# Mutating an antibody Fv against a ubiquitin-like domain-containing protein

The target is a ubiquitin-like domain-containing protein from a marine sediment metagenome.

Target sequence: MAGQPMKVTVDSNMSIYGVFQPPIDIELQEPENTLRGLLKGLSDLCKSVDFISRGEIGSDIQKVLVNDEESYSLDNALHDGDKVTVVVEMAPLGGG

Starting Fv, numbered sequentially along each chain: VH: QVQLQQSGAELVKPGASVKLSCKASGYSSFKAGAYWVKQRPGQGLEWIGEIITLLNSINFNEKFKSKATLTVDKSSSTAYMQLSSLTSEDSAVYYCTRGGSLDYWGQGTLVTVSA VL: DIQMTQSPASLSVSVGETVTITCRASENIYNALAWYQQKQGKSPQLLVYAASKLEDGVPSRFSGSGSGTQYSLKINSLQSEDFGSYYCQHQYNRPWTFGGGTKLEIK

Structure prediction before any mutation:
């Protein structure tokens, strides 16, 4: 049984070519309404940035903020209206 | 593990419409969505457009914007493309794909438009 | 729209040889380039993404390189299963466009 779709706003210091211009809304559903689920979704959209790999936050990520607080709690639930900021290391691919 | 099963071949008359389906196994609903590609016999590949559930967005190659309609049934992990006002130019194999680098491809659906 | 010019259109080679296929984009695509292999009667399969990154399960004899507007796919020590058609595609902006393809045939 799929849960109610929920939206989180994703911001970043970069645009990802052909994928998104931050800030954007990302739709998530249970059980993937988590930071892990969000990062896996971003990885599916854009393989050129290592958002998450082998269960760990990817090597291209400098830091992650959830509602302006640094967070690495990959499996805690995100809620409708949460803001997630993904700070990417310099020189990523895409439209900047 | 990800498999995309596309609907069977279509033989249709000019002016008709056809609705093609693409069912994913092993995908969660948050990864649902599809990219669609056309290949005419003996020809190269053409990007038709995309429906991306994660971004709640639909984008088309302008060439196909009035030809194709894209939808997704999230509960069944099935993407659909309807092609309207068919002409002989629409005779081709149509692929669905998943992943932002076109990582996974269905087997293709042959559409033949014959008078 | 960004045009992708792929060369050669066809190539006849023997097993064990090294092959290079090239793609030129009409403007900078910032390494947003993928390579696909399509064997006769089959769907395309991803080989390389982001110009140089090898998809999981693709043999290491395949490699991608390039930057800016010039990109290449190299196949070292060609195997019999490598024959088929190869396509580049840019993923920099919309619409995404493919190169015209390269048919790799056994000599």
């Amino acid at each position: 049984m799929a849960g109610q779709p929920m939206k989180v706003t994703v911001d970043s210091n970069m645009s990802i070519y052909g994928v998104f211009q931050p800030p954007i809304d990302i739709e998530l559903q249970e059980p993937e309404n988590t930071l892990r689920g969000l990062l896996k979704g971003l990885s599916d959209l854009c393989k050129s940035v290592d958002f998450i790999s082998r269960g760990e936050i990817g090597s291209d990520i400098q830091k992650v903020l959830v509602n302006d607080e640094e967070s690495y709690s990959l499996d805690n639930a995100l809620h409708d209206g949460d803001k997630v900021t993904v700070v990417v290391e310099m020189a990523p691919l895409g439209g900047g | 593990q990800v498999q995309l099963q596309q609907s069977g071949a279509e033989l249709v008359k000019p002016g008709a419409s056809v609705k093609l389906s693409c069912k994913a196994s092993g995908y969660s609903s948050f990864k649902a969505g599809a990219y669609w590609v056309k290949q005419r016999p003996g020809q190269g590949l053409e990007w038709i457009g995309e429906i991306i559930t994660l971004l709640n967005s639909i984008n088309f190659n302008e060439k196909f914007k009035s030809k194709a309609t894209l939808t997704v049934d999230k509960s069944s992990s099935t993407a659909y493309m309807q092609l309207s006002s068919l002409t002989s130019e629409d005779s081709a194999v149509y692929y669905c794909t998943r992943g932002g680098s076109l990582d996974y491809w269905g087997q293709g659906t042959l559409v033949t438009v014959s008078a | 729209d960004i045009q992708m010019t792929q060369s050669p259109a066809s190539l006849s080679v023997s097993v064990g040889e090294t092959v290079t296929i090239t793609c030129r984009a009409s403007e900078n695509i910032y390494n947003a380039l993928a390579w696909y292999q399509q064997k006769q009667g089959k769907s395309p399969q991803l080989l390389v993404y982001a110009a140089s990154k090898l998809e999981d399960g693709v043999p290491s004899r395949f490699s991608g390189s390039g930057s800016g507007t010039q990109y290449s796919l190299k196949i070292n020590s060609l195997q019999s299963e490598d024959f088929g058609s190869y396509y580049c595609q840019h993923q920099y902006n919309r619409p995404w466009t493919f190169g015209g393809g390269t048919k790799l045939e056994i000599k």

All structures and outcomes here are computed predictions, not laboratory measurements.

## 1. Heavy L54F / light Q91Y

The predicted verdict on heavy L54F / light Q91Y is strongly detrimental. In the starting design, heavy Leu54 rests against target Ile26, Gly41 and Leu45, while light Gln91 grazes target Tyr17 and Gly18. The mutant has no reliable pose to show how either ring would fit. The starting design remains the current lead.

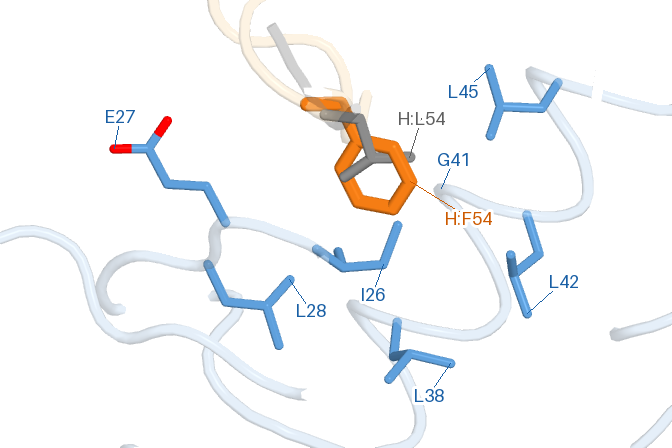
Heavy L54F, with the old side chain gray, the new one orange, and target residues including Ile26, Gly41 and Leu45 blue. Dashes in these pictures mark polar contacts in a single prediction; the text follows the consensus of the predictions, so the two can differ.

## 2. Heavy S28G/G100Y / light K53R

Compared with the current lead, heavy S28G/G100Y / light K53R is predicted to bind worse. The original residues hydrogen-bond to target Glu32, Asp44 and Ser48, respectively. Heavy Gly100 does so backbone to backbone, an approach that may leave little room for tyrosine, but the mutant cannot be placed confidently. It is dropped.

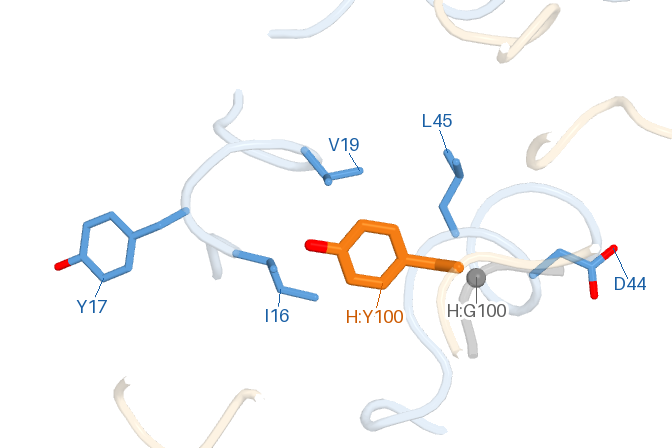
Heavy G100Y beside target Tyr17, Val19, Asp44 and Leu45.

## 3. Heavy S101Q / light Y30F

Heavy S101Q / light Y30F makes for an essentially unchanged binder in the prediction. Where serine only brushes target Lys47, heavy Gln101 lies against it and hydrogen-bonds to its backbone. Light residue 30 trades a faint contact with target Leu93 for packing against target Tyr17. The added contacts bring no net advantage, and the current lead stays.

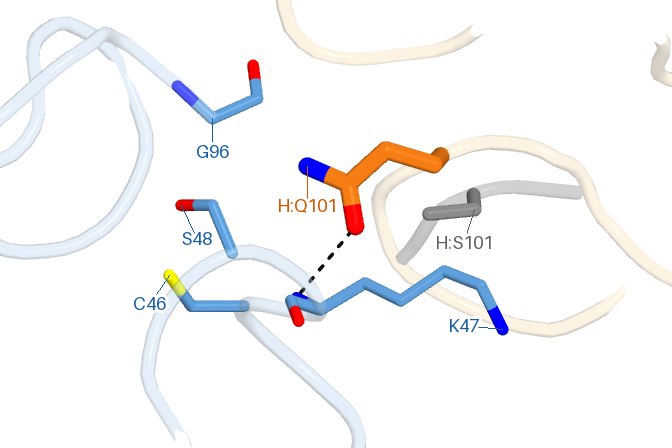
Heavy S101Q near target Cys46, Lys47 and Ser48.

## 4. Heavy L54F / light Q91Y/Y92G

For heavy L54F / light Q91Y/Y92G, the computed call is improved binding, and this becomes the current lead. Heavy Phe54 keeps the backbone hydrogen bond to target Glu27 and reaches Leu28 and Leu42, in a hydrophobic patch between the target's strand and helix. Light Tyr91 meets target Val19. Light Gly92 gives up packing against target Tyr17 and a backbone bond to Gly18, but light Asn93 now packs against that tyrosine and hydrogen-bonds to it.

Only Y92G separates this from mutant 1, so glycine is decisive in this background, perhaps by giving the loop room or flexibility.

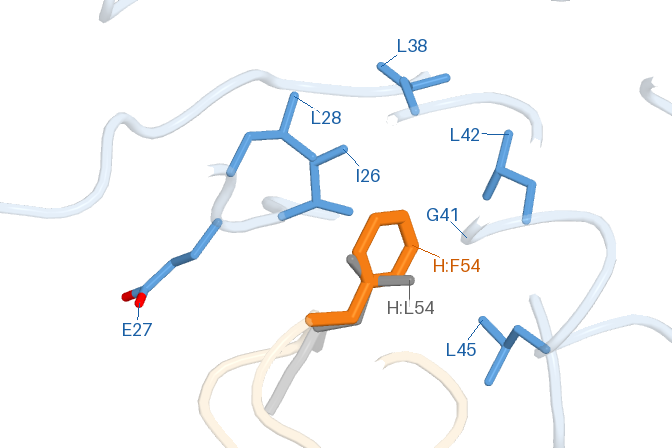
Heavy L54F among target Ile26, Leu28, Gly41 and Leu42.

## 5. Light Y91L/G92Y

Versus the current lead, light Y91L/G92Y is expected to bind far worse and is discarded. It removes the ring that meets target Val19 and restores bulk next door. Either change could disturb CDR-L3, and no dependable pose emerges to distinguish them.

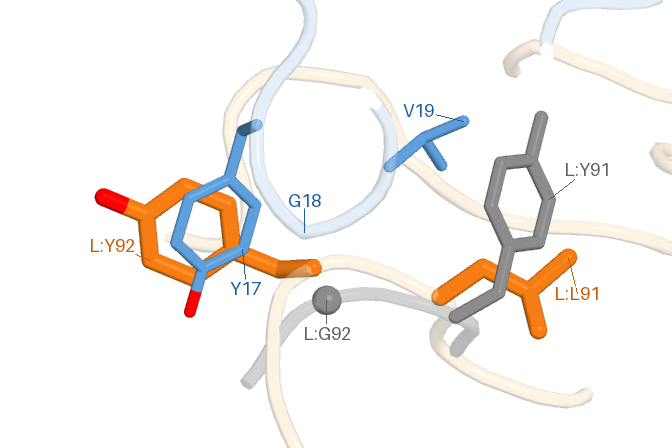
Light Y91L/G92Y laid onto the earlier design's pose, beside target Tyr17, Gly18 and Val19.

## 6. Heavy Y27T / light G92A

Heavy Y27T / light G92A weakens predicted binding and is not kept. Heavy Tyr27 packs against and hydrogen-bonds to target Asp44, whereas the shorter threonine makes no lasting contact. Light Ala92 touches the target as lightly as glycine, but light Asn93 loses its backbone hydrogen bond to target Tyr17, and heavy Asn56 its bond to target Glu27. Both mutations may contribute.

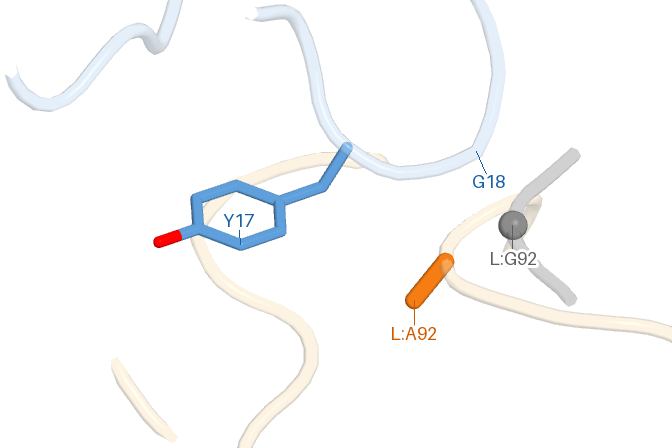
Light G92A next to target Tyr17 and Gly18.

## 7. Heavy S28R/F54I / light E55P

The computed verdict on heavy S28R/F54I / light E55P is severely detrimental, so the current lead stands. Heavy Ser28 only skims target Glu32, but heavy Phe54 covers the hydrophobic patch and light Glu55 forms a salt bridge with target Lys47. Losing the ring and the charge is a plausible cause, though the mutant's pose is too uncertain to tell.

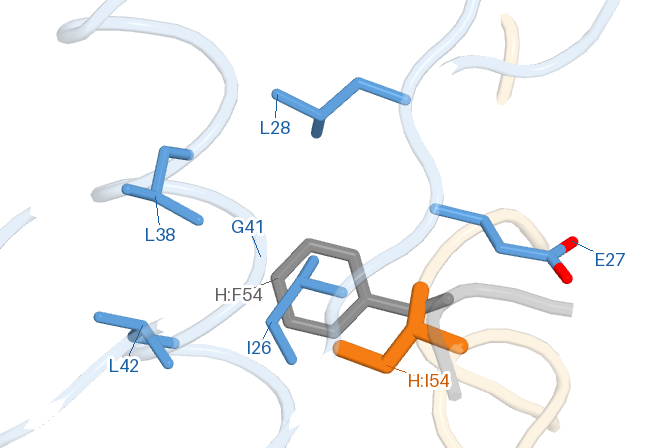
Heavy F54I with target Ile26, Leu28, Leu38 and Leu42.

## 8. Heavy K31H/S101Q

Set against the current lead, heavy K31H/S101Q is predicted to bind better, and both mutations carry forward. Heavy residue 31 gives up a salt bridge with target Glu32 for slight contact with Gly41 and Asp44. Heavy Gln101 again packs against target Lys47 and bonds to its backbone. Light Leu46 also meets that lysine, and light Ala32 meets target Tyr17.

Glutamine's longer polar side chain seems suited to this loop, but mutant 3 contains it without gain, so it cannot take sole credit.

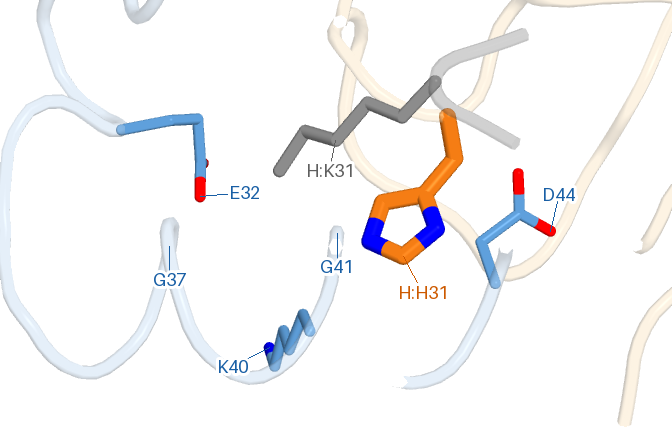
Heavy K31H near target Glu32, Gly41 and Asp44.

## 9. Heavy N56G / light I29V

In the model, heavy N56G / light I29V makes for about as good a binder as the current lead, which stays. Glycine forfeits heavy Asn56's hydrogen bond and packing with target Glu27, suggesting these are dispensable. Light residue 29 remains at the fringe of target Tyr17, while light Ala32 loses its packing there.

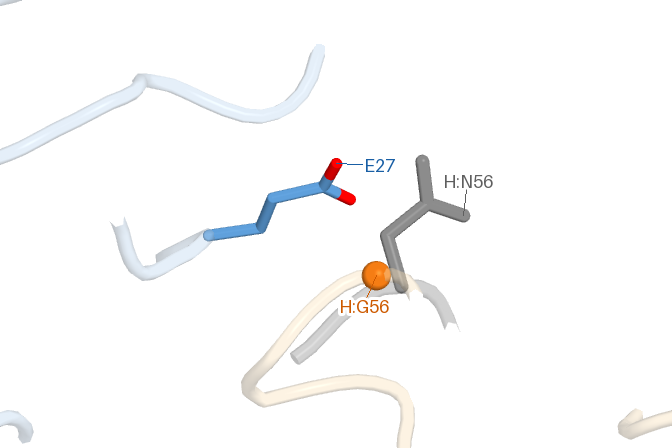
Heavy N56G beside target Glu27.

## 10. Heavy R98G/G99A

For heavy R98G/G99A, the predicted call is weakened binding, and the mutant is set aside. Heavy Arg98's salt bridge with target Asp44 disappears, and heavy Ala99, like glycine, hardly reaches that aspartate. The lost charge pairing is the likelier explanation.

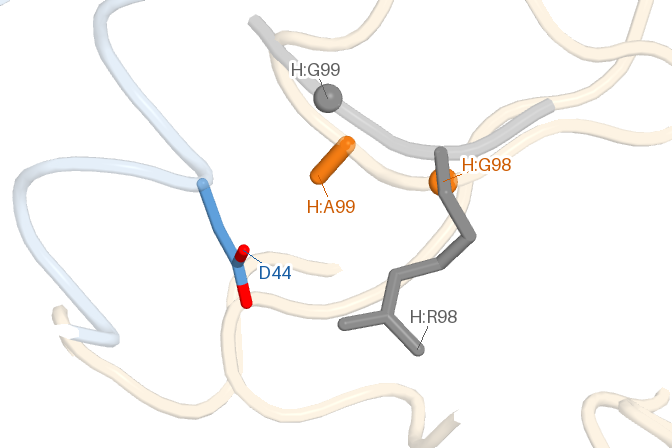
Heavy R98G/G99A beside target Asp44.

## 11. Heavy F54L / light G92Y

Versus the current lead, heavy F54L / light G92Y is modelled as binding far worse and is rejected. Heavy Leu54 falls short of target Leu28 and Leu42. Light Tyr92 recovers its contacts with target Tyr17 and Gly18, but light Asn93's hydrogen bonds and light Ala32's packing with that target tyrosine vanish. One residue's gains may come at its neighbours' expense.

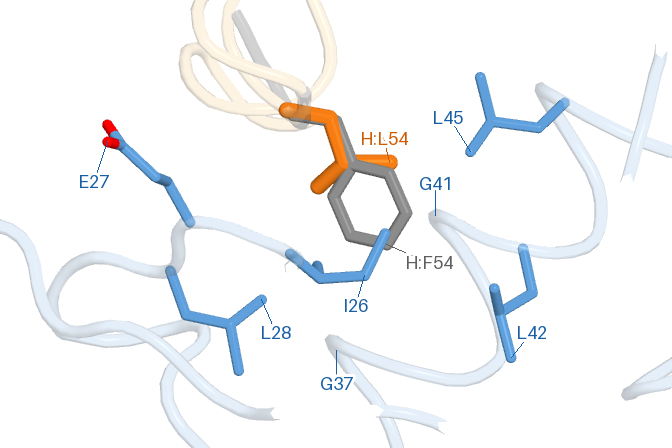
Heavy F54L among target Ile26, Leu28, Leu42 and Leu45.

## 12. Heavy F54V/G99M

Heavy F54V/G99M greatly weakens predicted binding, leaving the current lead in place. Heavy Val54 retains the backbone bond to target Glu27 but none of phenylalanine's packing, and heavy Asn56 loses its bond to the same glutamate. Heavy Met99 gains packing against target Asp44, apparently too little to offset the uncovered hydrophobic patch.

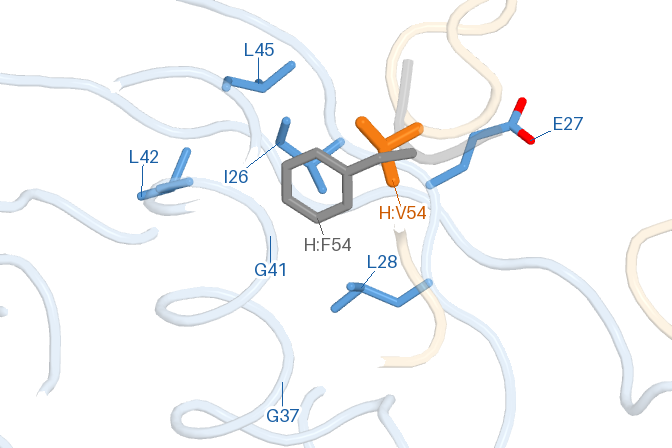
Heavy F54V with target Ile26, Glu27, Leu42 and Leu45.

## 13. Heavy I52F/R98F

The modelled verdict on heavy I52F/R98F is strongly detrimental, and neither mutation is kept. Heavy Phe52 presses against target Leu45, which isoleucine only grazes. Heavy Phe98 lies against target Asp44 but cannot replace arginine's salt bridge. As in mutant 10, this suggests that the carboxylate favors a positive partner.

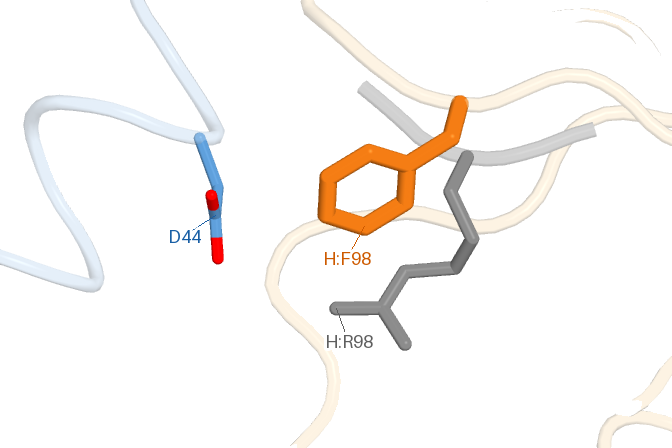
Heavy R98F next to target Asp44.

## 14. Heavy S28I/L55Q

Judged against the current lead, heavy S28I/L55Q has worse predicted binding and is dropped. Heavy Ile28 loses serine's marginal contact with target Glu32. Polar heavy Gln55 merely skims target Leu45, where leucine makes a hydrophobic contact. Heavy His31 and Ala32 gain backbone hydrogen bonds to target Asp44, but light Asn93 loosens its hold on target Tyr17. The losses appear to outweigh the gains.

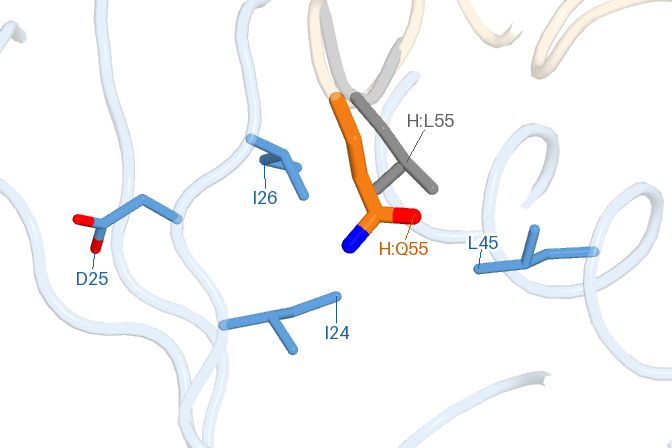
Heavy L55Q near target Ile24, Asp25 and Leu45.

## 15. Heavy A34V/T53K

Heavy A34V/T53K makes for a better predicted binder and becomes the current lead. Before and after, heavy residue 34 has no stable target contact and heavy residue 53 only brushes target Glu27. Nearby, heavy Gly33 gains a backbone hydrogen bond to target Asp44. A shift in loop shape or longer-range attraction between lysine and glutamate could help, but the mutated residues' own contacts do not explain the gain.

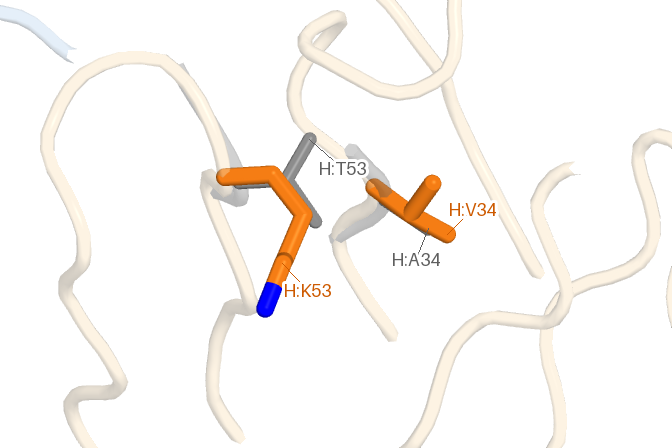
Heavy A34V/T53K, with no target residue close enough to be drawn.

## 16. Heavy K53T / light G92Y

For heavy K53T / light G92Y, the computed call is much weaker binding, so the current lead holds. Heavy residue 53 stays peripheral to target Glu27, and light Tyr92 again engages target Tyr17 and Gly18. Heavy Ala32 gains packing against target Leu45, but heavy Gly33 and Gln101 lose hydrogen bonds to target Asp44 and Leu45, respectively. Light Ala32 also loses its packing with target Tyr17, echoing mutant 11 and casting suspicion on G92Y.

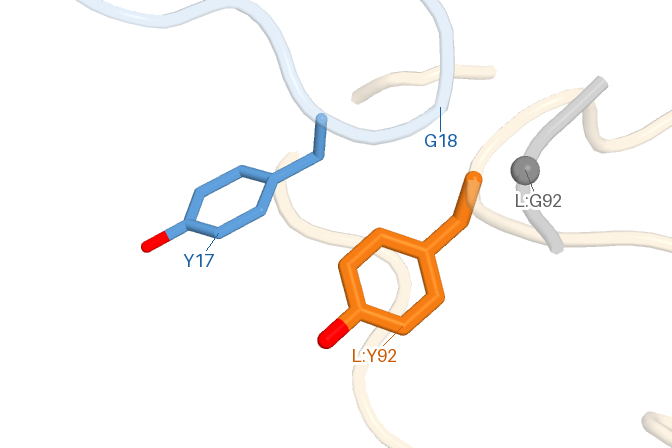
Light G92Y beside target Tyr17 and Gly18.

## 17. Heavy Q101D / light G92Y

Versus the current lead, heavy Q101D / light G92Y is predicted to bind far worse. Heavy Gln101 hydrogen-bonds to the backbone of target Leu45 and Lys47, whereas aspartate is shorter and lacks an amide donor. Without a trustworthy pose, and with light Tyr92 also present, its share of the loss is unclear.

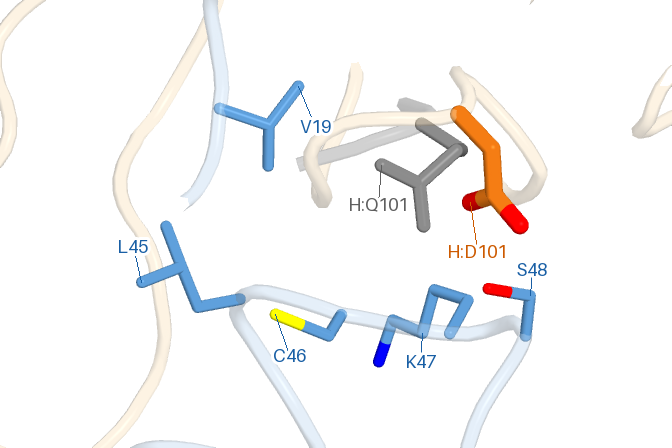
Heavy Q101D near target Leu45, Cys46 and Lys47.

## The final design

Mutant 15 is the best overall, with a confidently modelled interface and far better predicted binding than the start. It carries heavy K31H/A34V/T53K/L54F/S101Q and light Q91Y/Y92G.

Final sequence: VH: QVQLQQSGAELVKPGASVKLSCKASGYSSFHAGVYWVKQRPGQGLEWIGEIIKFLNSINFNEKFKSKATLTVDKSSSTAYMQLSSLTSEDSAVYYCTRGGQLDYWGQGTLVTVSA VL: DIQMTQSPASLSVSVGETVTITCRASENIYNALAWYQQKQGKSPQLLVYAASKLEDGVPSRFSGSGSGTQYSLKINSLQSEDFGSYYCQHYGNRPWTFGGGTKLEIK

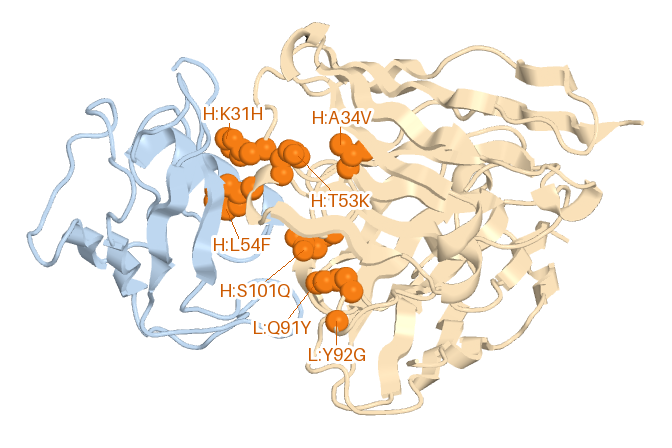
The final complex, with the target pale blue, the binder pale orange and side chains that differ from the start as orange spheres.

## What this target wants

The predictions favor phenylalanine at heavy 54, covering target Ile26, Leu28, Leu38, Gly41, Leu42 and Leu45, with hydrophobic heavy Leu55 alongside. They also favor complementary charges: heavy Arg98 for target Asp44, and heavy Asp103 and light Glu55 for target Lys47. Heavy Gly33 and Gly100 add backbone hydrogen bonds to target Asp44, while the long, neutral heavy Gln101 reaches the adjoining target backbone.

At the target's Tyr17 to Val19 loop, the preferred arrangement is aromatic light Tyr91, minimal Gly92 and hydrogen-bonding Asn93.

The predictions disfavor smaller aliphatic residues at heavy 54, glutamine at heavy 55, loss of charge at heavy 98 and a return to tyrosine at light 92. Only the benefit of glycine at light 92 is isolated by a direct comparison; the other preferences are inferred from combined mutations and modelled contacts.